Mutating a minibinder against an amidohydrolase family protein

The target is an amidohydrolase family protein from Teredinibacter turnerae.

Target sequence: MIDTHAHLLTNAQLREIFPPGTALPGDISQAELVRLGNVCGVQKFITVQSQESEEDTETLLCNAVVHSQVVGVIGWLNLTADSAVNQLNQWLTDYPDYLLGIRPMLQHMKDENWILQPGCSPALREMSRQQLCFEALVYPRHLKALTTLADRYPELTIVVNHAAKPNIAADEFNIWYRQITDLALRSNVVCKYSGLFTEANHSSKISLAAQIQPYSRVLCNAFGEDRLLWGSDWPVLTAAAEYIHWHHAAKIQIKRYLGQNAVDKIFGGNAVKLYPIRAGIQNHHPLPSQSAYQRV

Starting binder: MSFRDVIEELRRAADEGEFDRAAMMEILAGIKNSAGFRRKDRKAEQRFQRLQQAIRGKDKISAEDLAIALIKLFRAAARAERRQ

The two are predicted to dock like this:
């Protein structure tokens, strides 16, 4: 199985995400992520940017080079920068088969249409040409802009993070339902089945699994077995649930609406098809030829 | 060491949480002697000196952080060589 959405955070970085005064989880190390994944039969991870920094993205890429459990990276780049296309191509040259996509943090932007500006076009066209995914970290208010983006760039794979973070705690289902189902009519849009427990009411008598069930049904019907990806969002997840609890609940709900074959696809097989992950990413991928010896 | 041997050593160090100081110094020396390493570049020299001090035990560094830093320095040198 593949976890398509994990973060490598410091305690200080996680503190900034958690509400003030909320206790942090104990161990948020990469070793703990791998241990929790192994308990669930999850052996491979995609790491996702958490910092708006090219240096942080290169650190994640280097981490993937040294850790065989990390099959790729979703990086960060300012898509409006004059240097954006050159930086993309530099990473693709230096870290072949490790960069899977780019995630600008749209949820932090006041302009819901920021991604549609002409300044993003050169980088978005290069990502499409290089078969890099665009990862959309958004709220429901951005879904109309993502629909326009999907229509404008039909060759660009758009991966909606966390189902666009529907406000489950406030029961804001109907607007999200209409917008996510309209977006899902575009065949180049994929959804990460992740982050739903975070959006639920943690003080409710209704279980987290019961609260998310109507949203899981919509996502299964709208995207189907071929356009959903499971992700943990660990360690951010720990504000709401344990890794093992979310993994178990997610499997039960996918199996309920789509069956067991869909579990195998959504928890691994789809990531291999949708991301530029190659068969040689296991421990048997050949190193560079003897000519590289002269450079060291 | 070959490039393959370098990457395998860095992976081993990151996985084990320990590193062989002599092996890390050999890798760092290989990078410094590469055609892409620019001795007159003040930033490259500062990065080299920081890693050399860390490998010698003058600063605390995890085996993972050392492996990442050496890969970054290697990639910077490879980029500079390609521009020549």
């Amino acid at each position: 199985m593949i976890d398509t959405h994990a973060h490598l955070l410091t305690n200080a970085q996680l503190r900034e995400i958690f509400p003030p005064g909320t206790a942090l989880p104990g161990d948020i190390s990469q070793a703990e992520l791998v241990r929790l994944g192994n308990v669930c039969g999850v052996q491979k991870f995609i790491t996702v940017q958490s910092q708006e920094s090219e240096e942080d993205t290169e650190t994640l890429l280097c981490n993937a080079v040294v850790h065989s459990q990390v099959v790729g990276v979703i990086g960060w780049l300012n898509l409006t920068a004059d240097s954006a296309v050159n930086q993309l191509n530099q990473w693709l040259t230096d870290y072949p088969d490790y960069l899977l996509g780019i995630r600008p943090m749209l949820q932090h932007m006041k302009d819901e249409n920021w991604i549609l500006q002409p300044g993003c076009s050169p980088a978005l066209r290069e990502m499409s040409r290089q078969q890099l995914c665009f990862e959309a970290l958004v709220y429901p208010r951005h879904l109309k802009a993502l629909t326009t983006l999907a229509d404008r760039y039909p060759e660009l794979t758009i991966v909606v993070n966390h189902a666009a973070k529907p406000n489950i705690a406030a029961d804001e289902f109907n607007i999200w339902y209409r917008q996510i189902t309209d977006l899902a009519l575009r065949s180049n849009v994929v959804c990460k089945y992740s982050g739903l427990f975070t959006e639920a009411n943690h003080s409710s008598k209704i279980s987290l699994a019961a609260q998310i069930q109507p949203y899981s049904r919509v996502l299964c019907n709208a995207f189907g077995e071929d356009r959903l990806l499971w992700g943990s969002d660990w360690p951010v997840l720990t504000a709401a649930a344990e890794y093992i609890h979310w993994h178990h609940a997610a499997k039960i709900q996918i199996k309920r609406y789509l069956g067991q074959n869909a579990v195998d696809k959504i928890f691994g097989g789809n990531a291999v098809k949708l991301y530029p992950i190659r068969a040689g990413i296991q421990n048997h991928h050949p190193l560079p030829s003897q000519s590289a010896y002269q450079r060291v | 060491m070959s490039f393959r041997d370098v990457i395998e050593e860095l992976r081993r160090a990151a996985d084990e949480g320990e590193f062989d100081r002599a092996a890390m110094m050999e890798i760092l020396a290989g990078i410094k002697n590469s055609a892409g390493f620019r001795r007159k570049d003040r930033k490259a020299e500062q990065r080299f000196q920081r890693l050399q001090q860390a490998i010698r035990g003058k600063d605390k560094i995890s085996a993972e952080d050392l492996a990442i830093a050496l890969i970054k320095l290697f990639r910077a040198a490879a980029r500079a060589e390609r521009r020549q």

All structures and binding effects described here are computed, and none is measured.

Step 1. p.Arg75Ile replaces a helix 4 arginine that lies against target Asp94 and Tyr95 and hydrogen-bonds to the Asp94 backbone. The variant is predicted to bind far more strongly than the starting binder. Isoleucine gives up the hydrogen bond but touches both residues, and contacts appear with target Gln290, Gln294 and Val296. A compact nonpolar group probably fits better beside the tyrosine ring. This variant becomes the parent sequence.

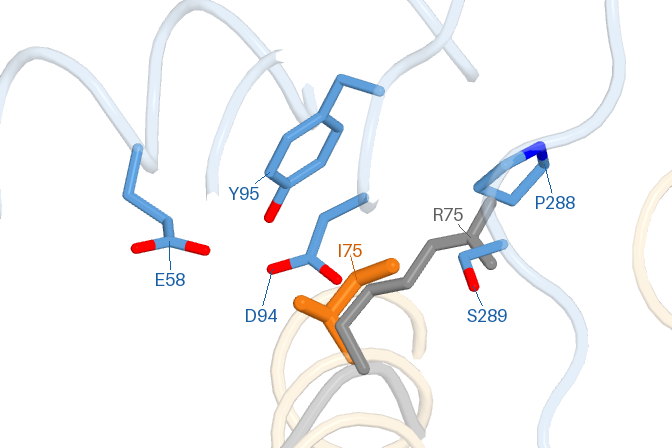
p.Arg75Ile near target Asp94 and Tyr95, with the old side chain gray, the new one orange and target residues blue. In every panel, a dashed line is a polar contact in that particular model; some don't hold up in repeat predictions, and the text doesn't count them.

Step 2. p.Ile7Phe changes a helix 1 residue resting on target Leu287 and Pro288. Adding it to the parent sequence loosens the predicted grip. Phenylalanine meets target Val65 instead, and binder Ile68 leaves target Cys62 and Asn63. The ring may be too bulky for isoleucine's place.

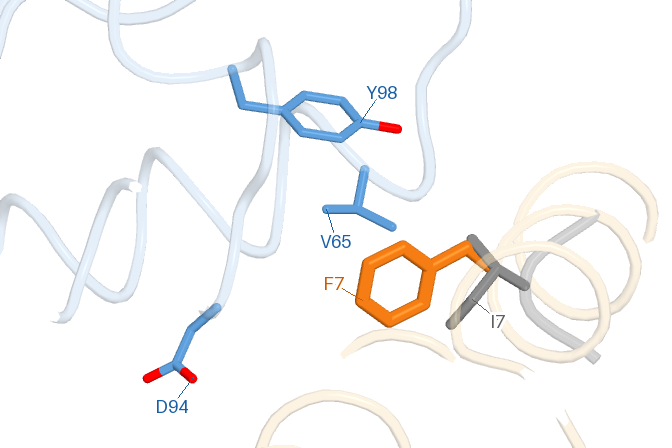
p.Ile7Phe with target Val65, Asp94 and Tyr98, the old binder overlaid on the new pose.

Step 3. p.Ala14Leu enlarges a helix 1 residue that grazes target Val66 and His67. The computed effect is a probable impairment. Leucine engages both more fully, but the binder moves and loses contacts with target Tyr293, Gln294 and Val296, suggesting there is little spare room here.

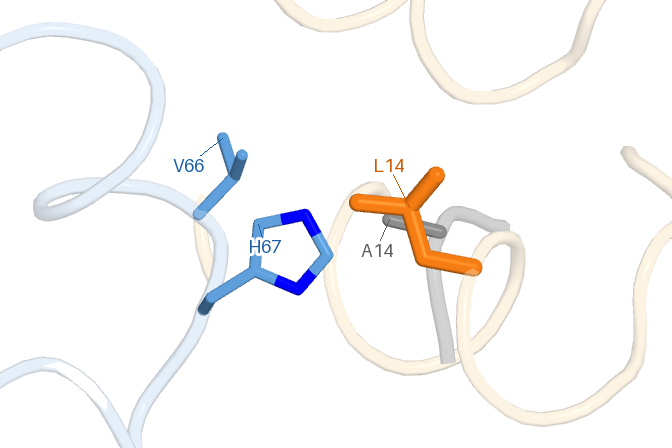
p.Ala14Leu beside target Val66 and His67.

Step 4. p.Glu26Thr alters a helix 2 residue in faint contact with target Tyr293 and Val296. According to the prediction, the variant binds worse than the parent sequence. Threonine only brushes Val296, and binder Ala29 and Asn33 detach from the target's C-terminal tail. Threonine's lower helix propensity may contribute.

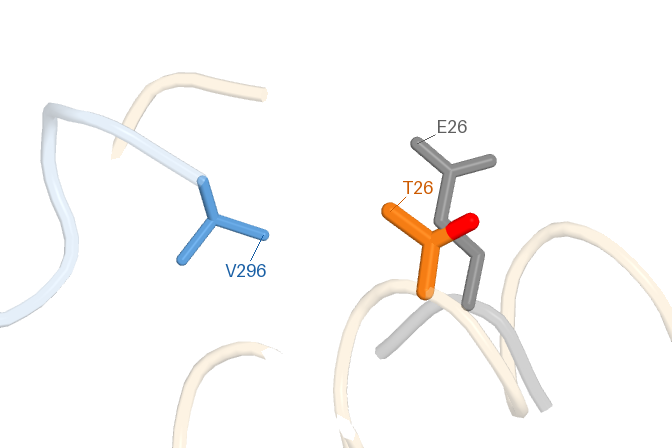
p.Glu26Thr near target Val296.

Step 5. p.Gly30Gln adds a side chain where helix 2 skims target Tyr293, Gln294 and Val296. With it, modelled binding appears diminished. Glutamine just reaches target Leu287, and the binder repositions, with helix 1 trading its contacts for others. Glycine probably leaves space that the tail needs.

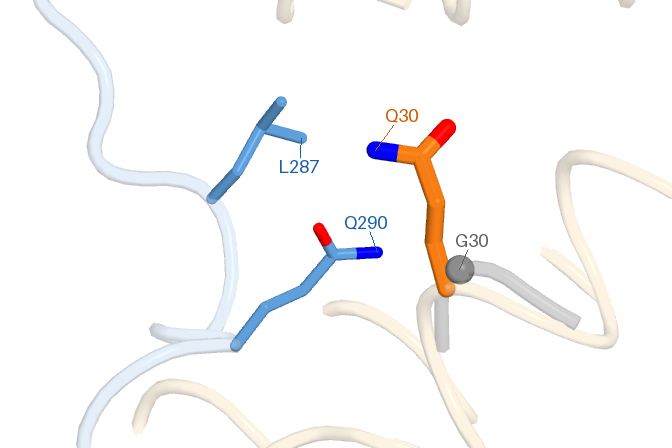
p.Gly30Gln with target Leu287 and Gln290, the old binder overlaid on the new pose.

Step 6. p.Ala67Tyr replaces a helix 4 alanine seated against target Val66. The result is a much weaker predicted binder than the parent sequence. Tyrosine hardly meets Val66, and the binder is displaced, with its Phe3 leaving target Leu287 and Gln290. The ring likely cannot fit where a methyl group does.

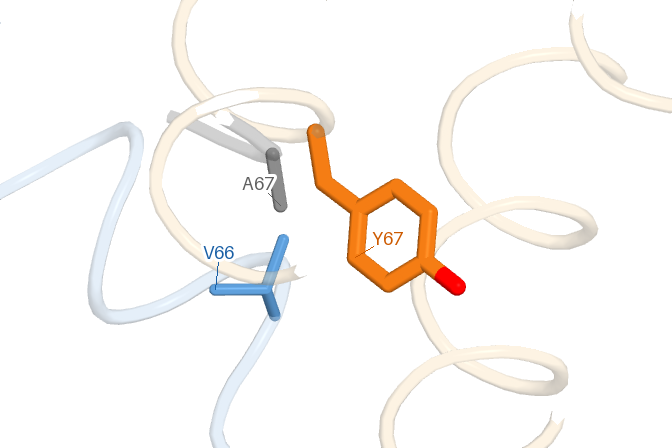
p.Ala67Tyr beside target Val66.

Step 7. p.Glu64Asn changes a helix 4 glutamate that leans on target His67 and hydrogen-bonds to it. The mutation tightens the predicted grip. Asparagine retains the hydrogen bond without the packing. A short, neutral polar group may make this bond at less cost, though the contacts alone do not explain the gain. The parent sequence now carries Ile75 and Asn64.

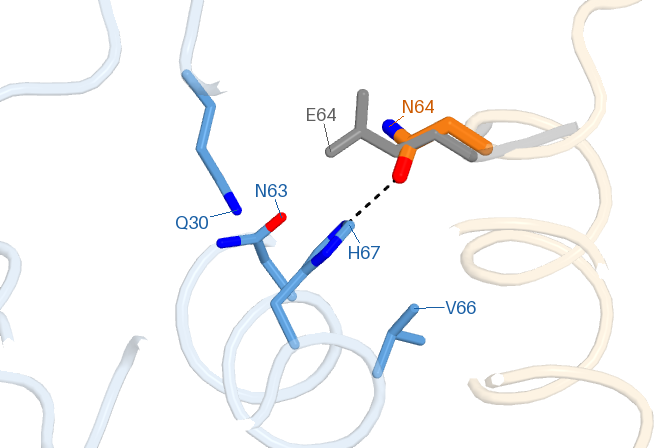
p.Glu64Asn near target Asn63, Val66 and His67.

Step 8. p.Ile27Lys puts a charge at a helix 2 position that lightly touches target Tyr293. The computed effect is a probable severe impairment. Lysine finds no lasting partner on the target, and contacts with target Thr93, Ser291 and Val296 disappear. Isoleucine may mainly support the binder's own fold.

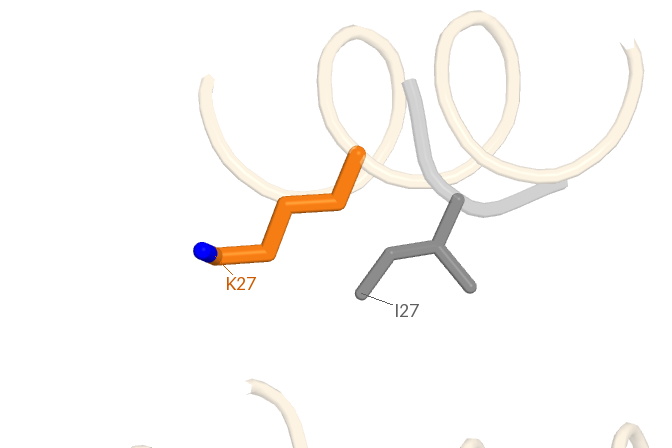
p.Ile27Lys, the old binder overlaid on the new pose, with no target residue near enough to draw.

Step 9. p.Asn64His replaces the asparagine hydrogen-bonded to target His67. According to the prediction, the variant binds far worse than the parent sequence. Histidine keeps the bond and adds packing, but binder Arg4 loses target Leu287 and binder Arg11 loses its bond to the target His285 backbone. Like glutamate, histidine is larger than asparagine, so size may matter.

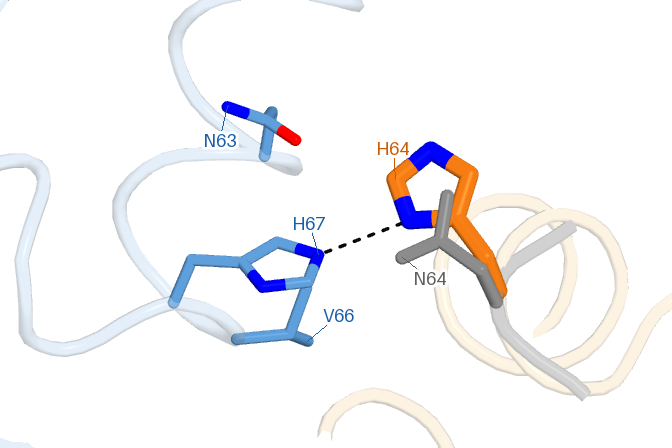
p.Asn64His near target Asn63, Val66 and His67.

Step 10. p.Arg79Ile removes a helix 4 arginine that forms salt bridges with target Glu58 and Asp94 and a hydrogen bond with Gln90. Modelled binding appears greatly diminished. Isoleucine merely rests against Asp94, which binder Ile75 stops touching. The exchange that helps at position 75 probably hurts here because it leaves the acidic groups without this charged partner.

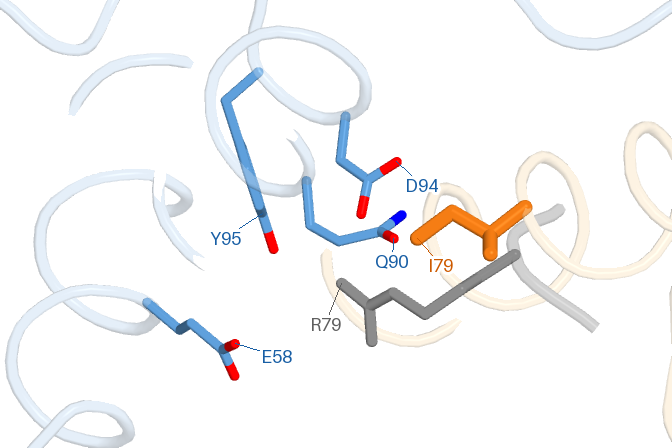
p.Arg79Ile among target Glu58, Gln90, Asp94 and Tyr95.

Step 11. p.Lys72Arg changes a helix 4 lysine that hydrogen-bonds to target Thr59 and lies along Thr59 and Cys62. The predicted binder is comparable to the parent sequence. Arginine keeps the hydrogen bond and adds a salt bridge and backbone bond to target Glu55, while binder Arg4 loses target Leu287. Either long, basic residue seems adequate, and Lys72 stays.

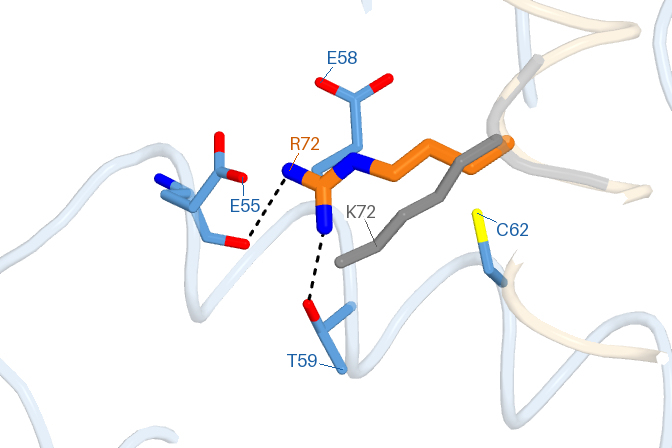
p.Lys72Arg among target Glu55, Glu58, Thr59 and Cys62.

Step 12. p.Ala14Pro returns to the alanine at the edge of target Val66 and His67. The mutation sharply loosens the predicted grip. Proline makes no persistent target contact, binder Ile7 leaves target Pro288, and binder Arg11 leaves target His285. Lacking a backbone NH, proline probably distorts helix 1. Together with the leucine result, this suggests a need for something both small and helix-forming.

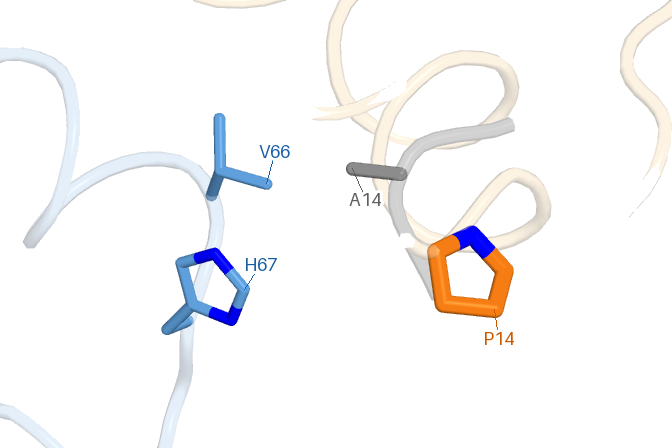
p.Ala14Pro near target Val66 and His67.

Step 13. p.Arg79Tyr again replaces the arginine bridging target Glu58 and Asp94. The computed effect is a probable major impairment. Tyrosine lies against target Gln90 and Asp94 but replaces none of the polar bonds. As with isoleucine, packing apparently cannot substitute for the positive charge.

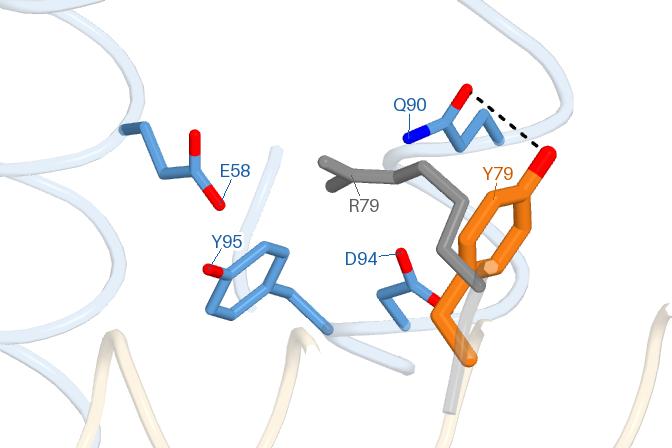
p.Arg79Tyr among target Glu58, Gln90, Asp94 and Tyr95.

Step 14. p.Ile71Met changes a helix 4 residue nestled against target Cys62 and Val65. According to the prediction, the variant binds about as well as the parent sequence. Methionine keeps these contacts and reaches target Val66, which binder Ala67 releases. This nonpolar patch seems to accept either shape, and Ile71 is retained.

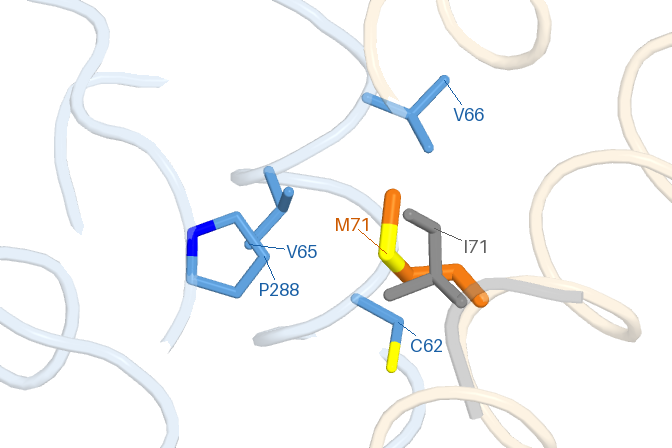
p.Ile71Met beside target Cys62, Val65, Val66 and Pro288.

Step 15. p.Ala78Gly removes a helix 4 methyl group touching target Ser291. Modelled binding appears reduced. Glycine only grazes target Pro288, and the binder settles differently, with its Phe3 and Ile7 losing Pro288. The methyl probably both braces the target's tail and stabilizes the helix.

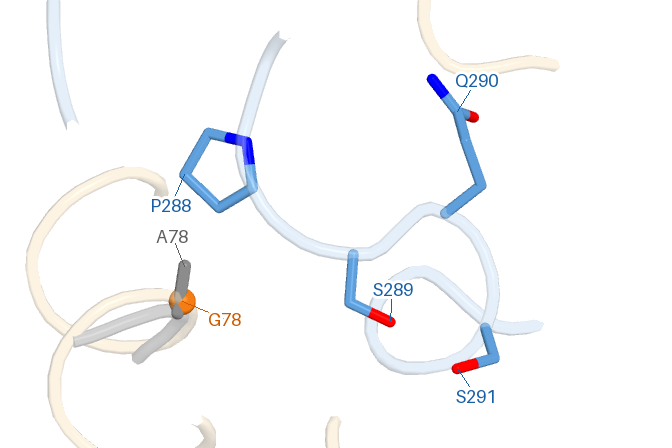
p.Ala78Gly near target Pro288, Ser289, Gln290 and Ser291.

Step 16. p.Arg11Gln shortens a helix 1 arginine that hydrogen-bonds to the backbones of target Val65, His285 and Pro286 and rests on Val66 and His285. The variant is a far weaker predicted binder than the parent sequence. Glutamine holds Val65 and Val66 but loses His285 and Pro286. It likely lacks the reach and hydrogen-bond donors to link the target's helix to its tail.

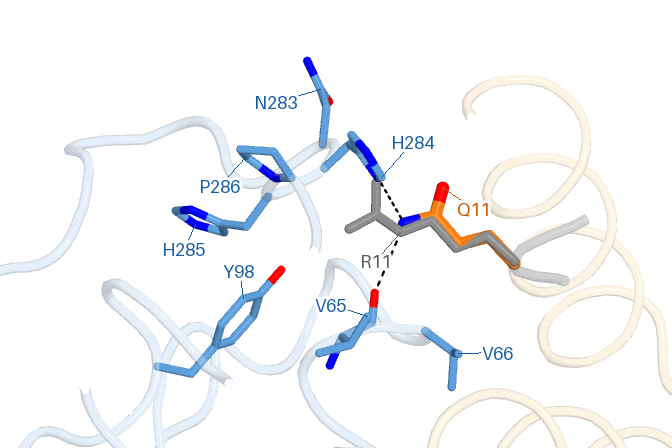
p.Arg11Gln near target Val65, Val66, His285 and Pro286.

The best design carries p.Arg75Ile and p.Glu64Asn. It has a confidently modelled interface and is predicted to bind far better than the starting binder.

Final binder: MSFRDVIEELRRAADEGEFDRAAMMEILAGIKNSAGFRRKDRKAEQRFQRLQQAIRGKDKISANDLAIALIKLFIAAARAERRQ

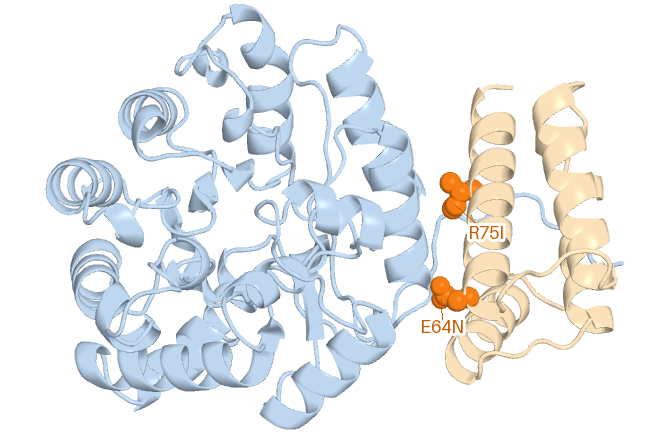
The final complex, with the target pale blue, the binder pale orange and the side chains that differ from the start as orange spheres.

The predictions favor a binder that holds the target's helical surface and its C-terminal tail together, chiefly through helices 1 and 4. They favor arginine at binder position 11 for the backbones of target Val65, His285 and Pro286, and at 79 for target Glu58 and Asp94. Aliphatic side chains suit the packing sites: Ile75 against target Tyr95, Ile7 against target Leu287 and Pro288, and isoleucine or methionine at 71 against target Cys62 and Val65. Position 64 does best with asparagine facing target His67, while 72 accepts lysine or arginine beside target Thr59.

The predictions also favor keeping binder Ala14, Gly30, Ala67 and Ala78 at close approaches, and Glu26 and Ile27 despite their faint contacts. They disfavor added bulk at 7, 14, 30, 64 or 67, helix-weakening proline at 14 or glycine at 78, a charge at 27, and neutral replacements at 11 or 79. Extra local contacts are a poor guide, since they can come with losses along the target's tail.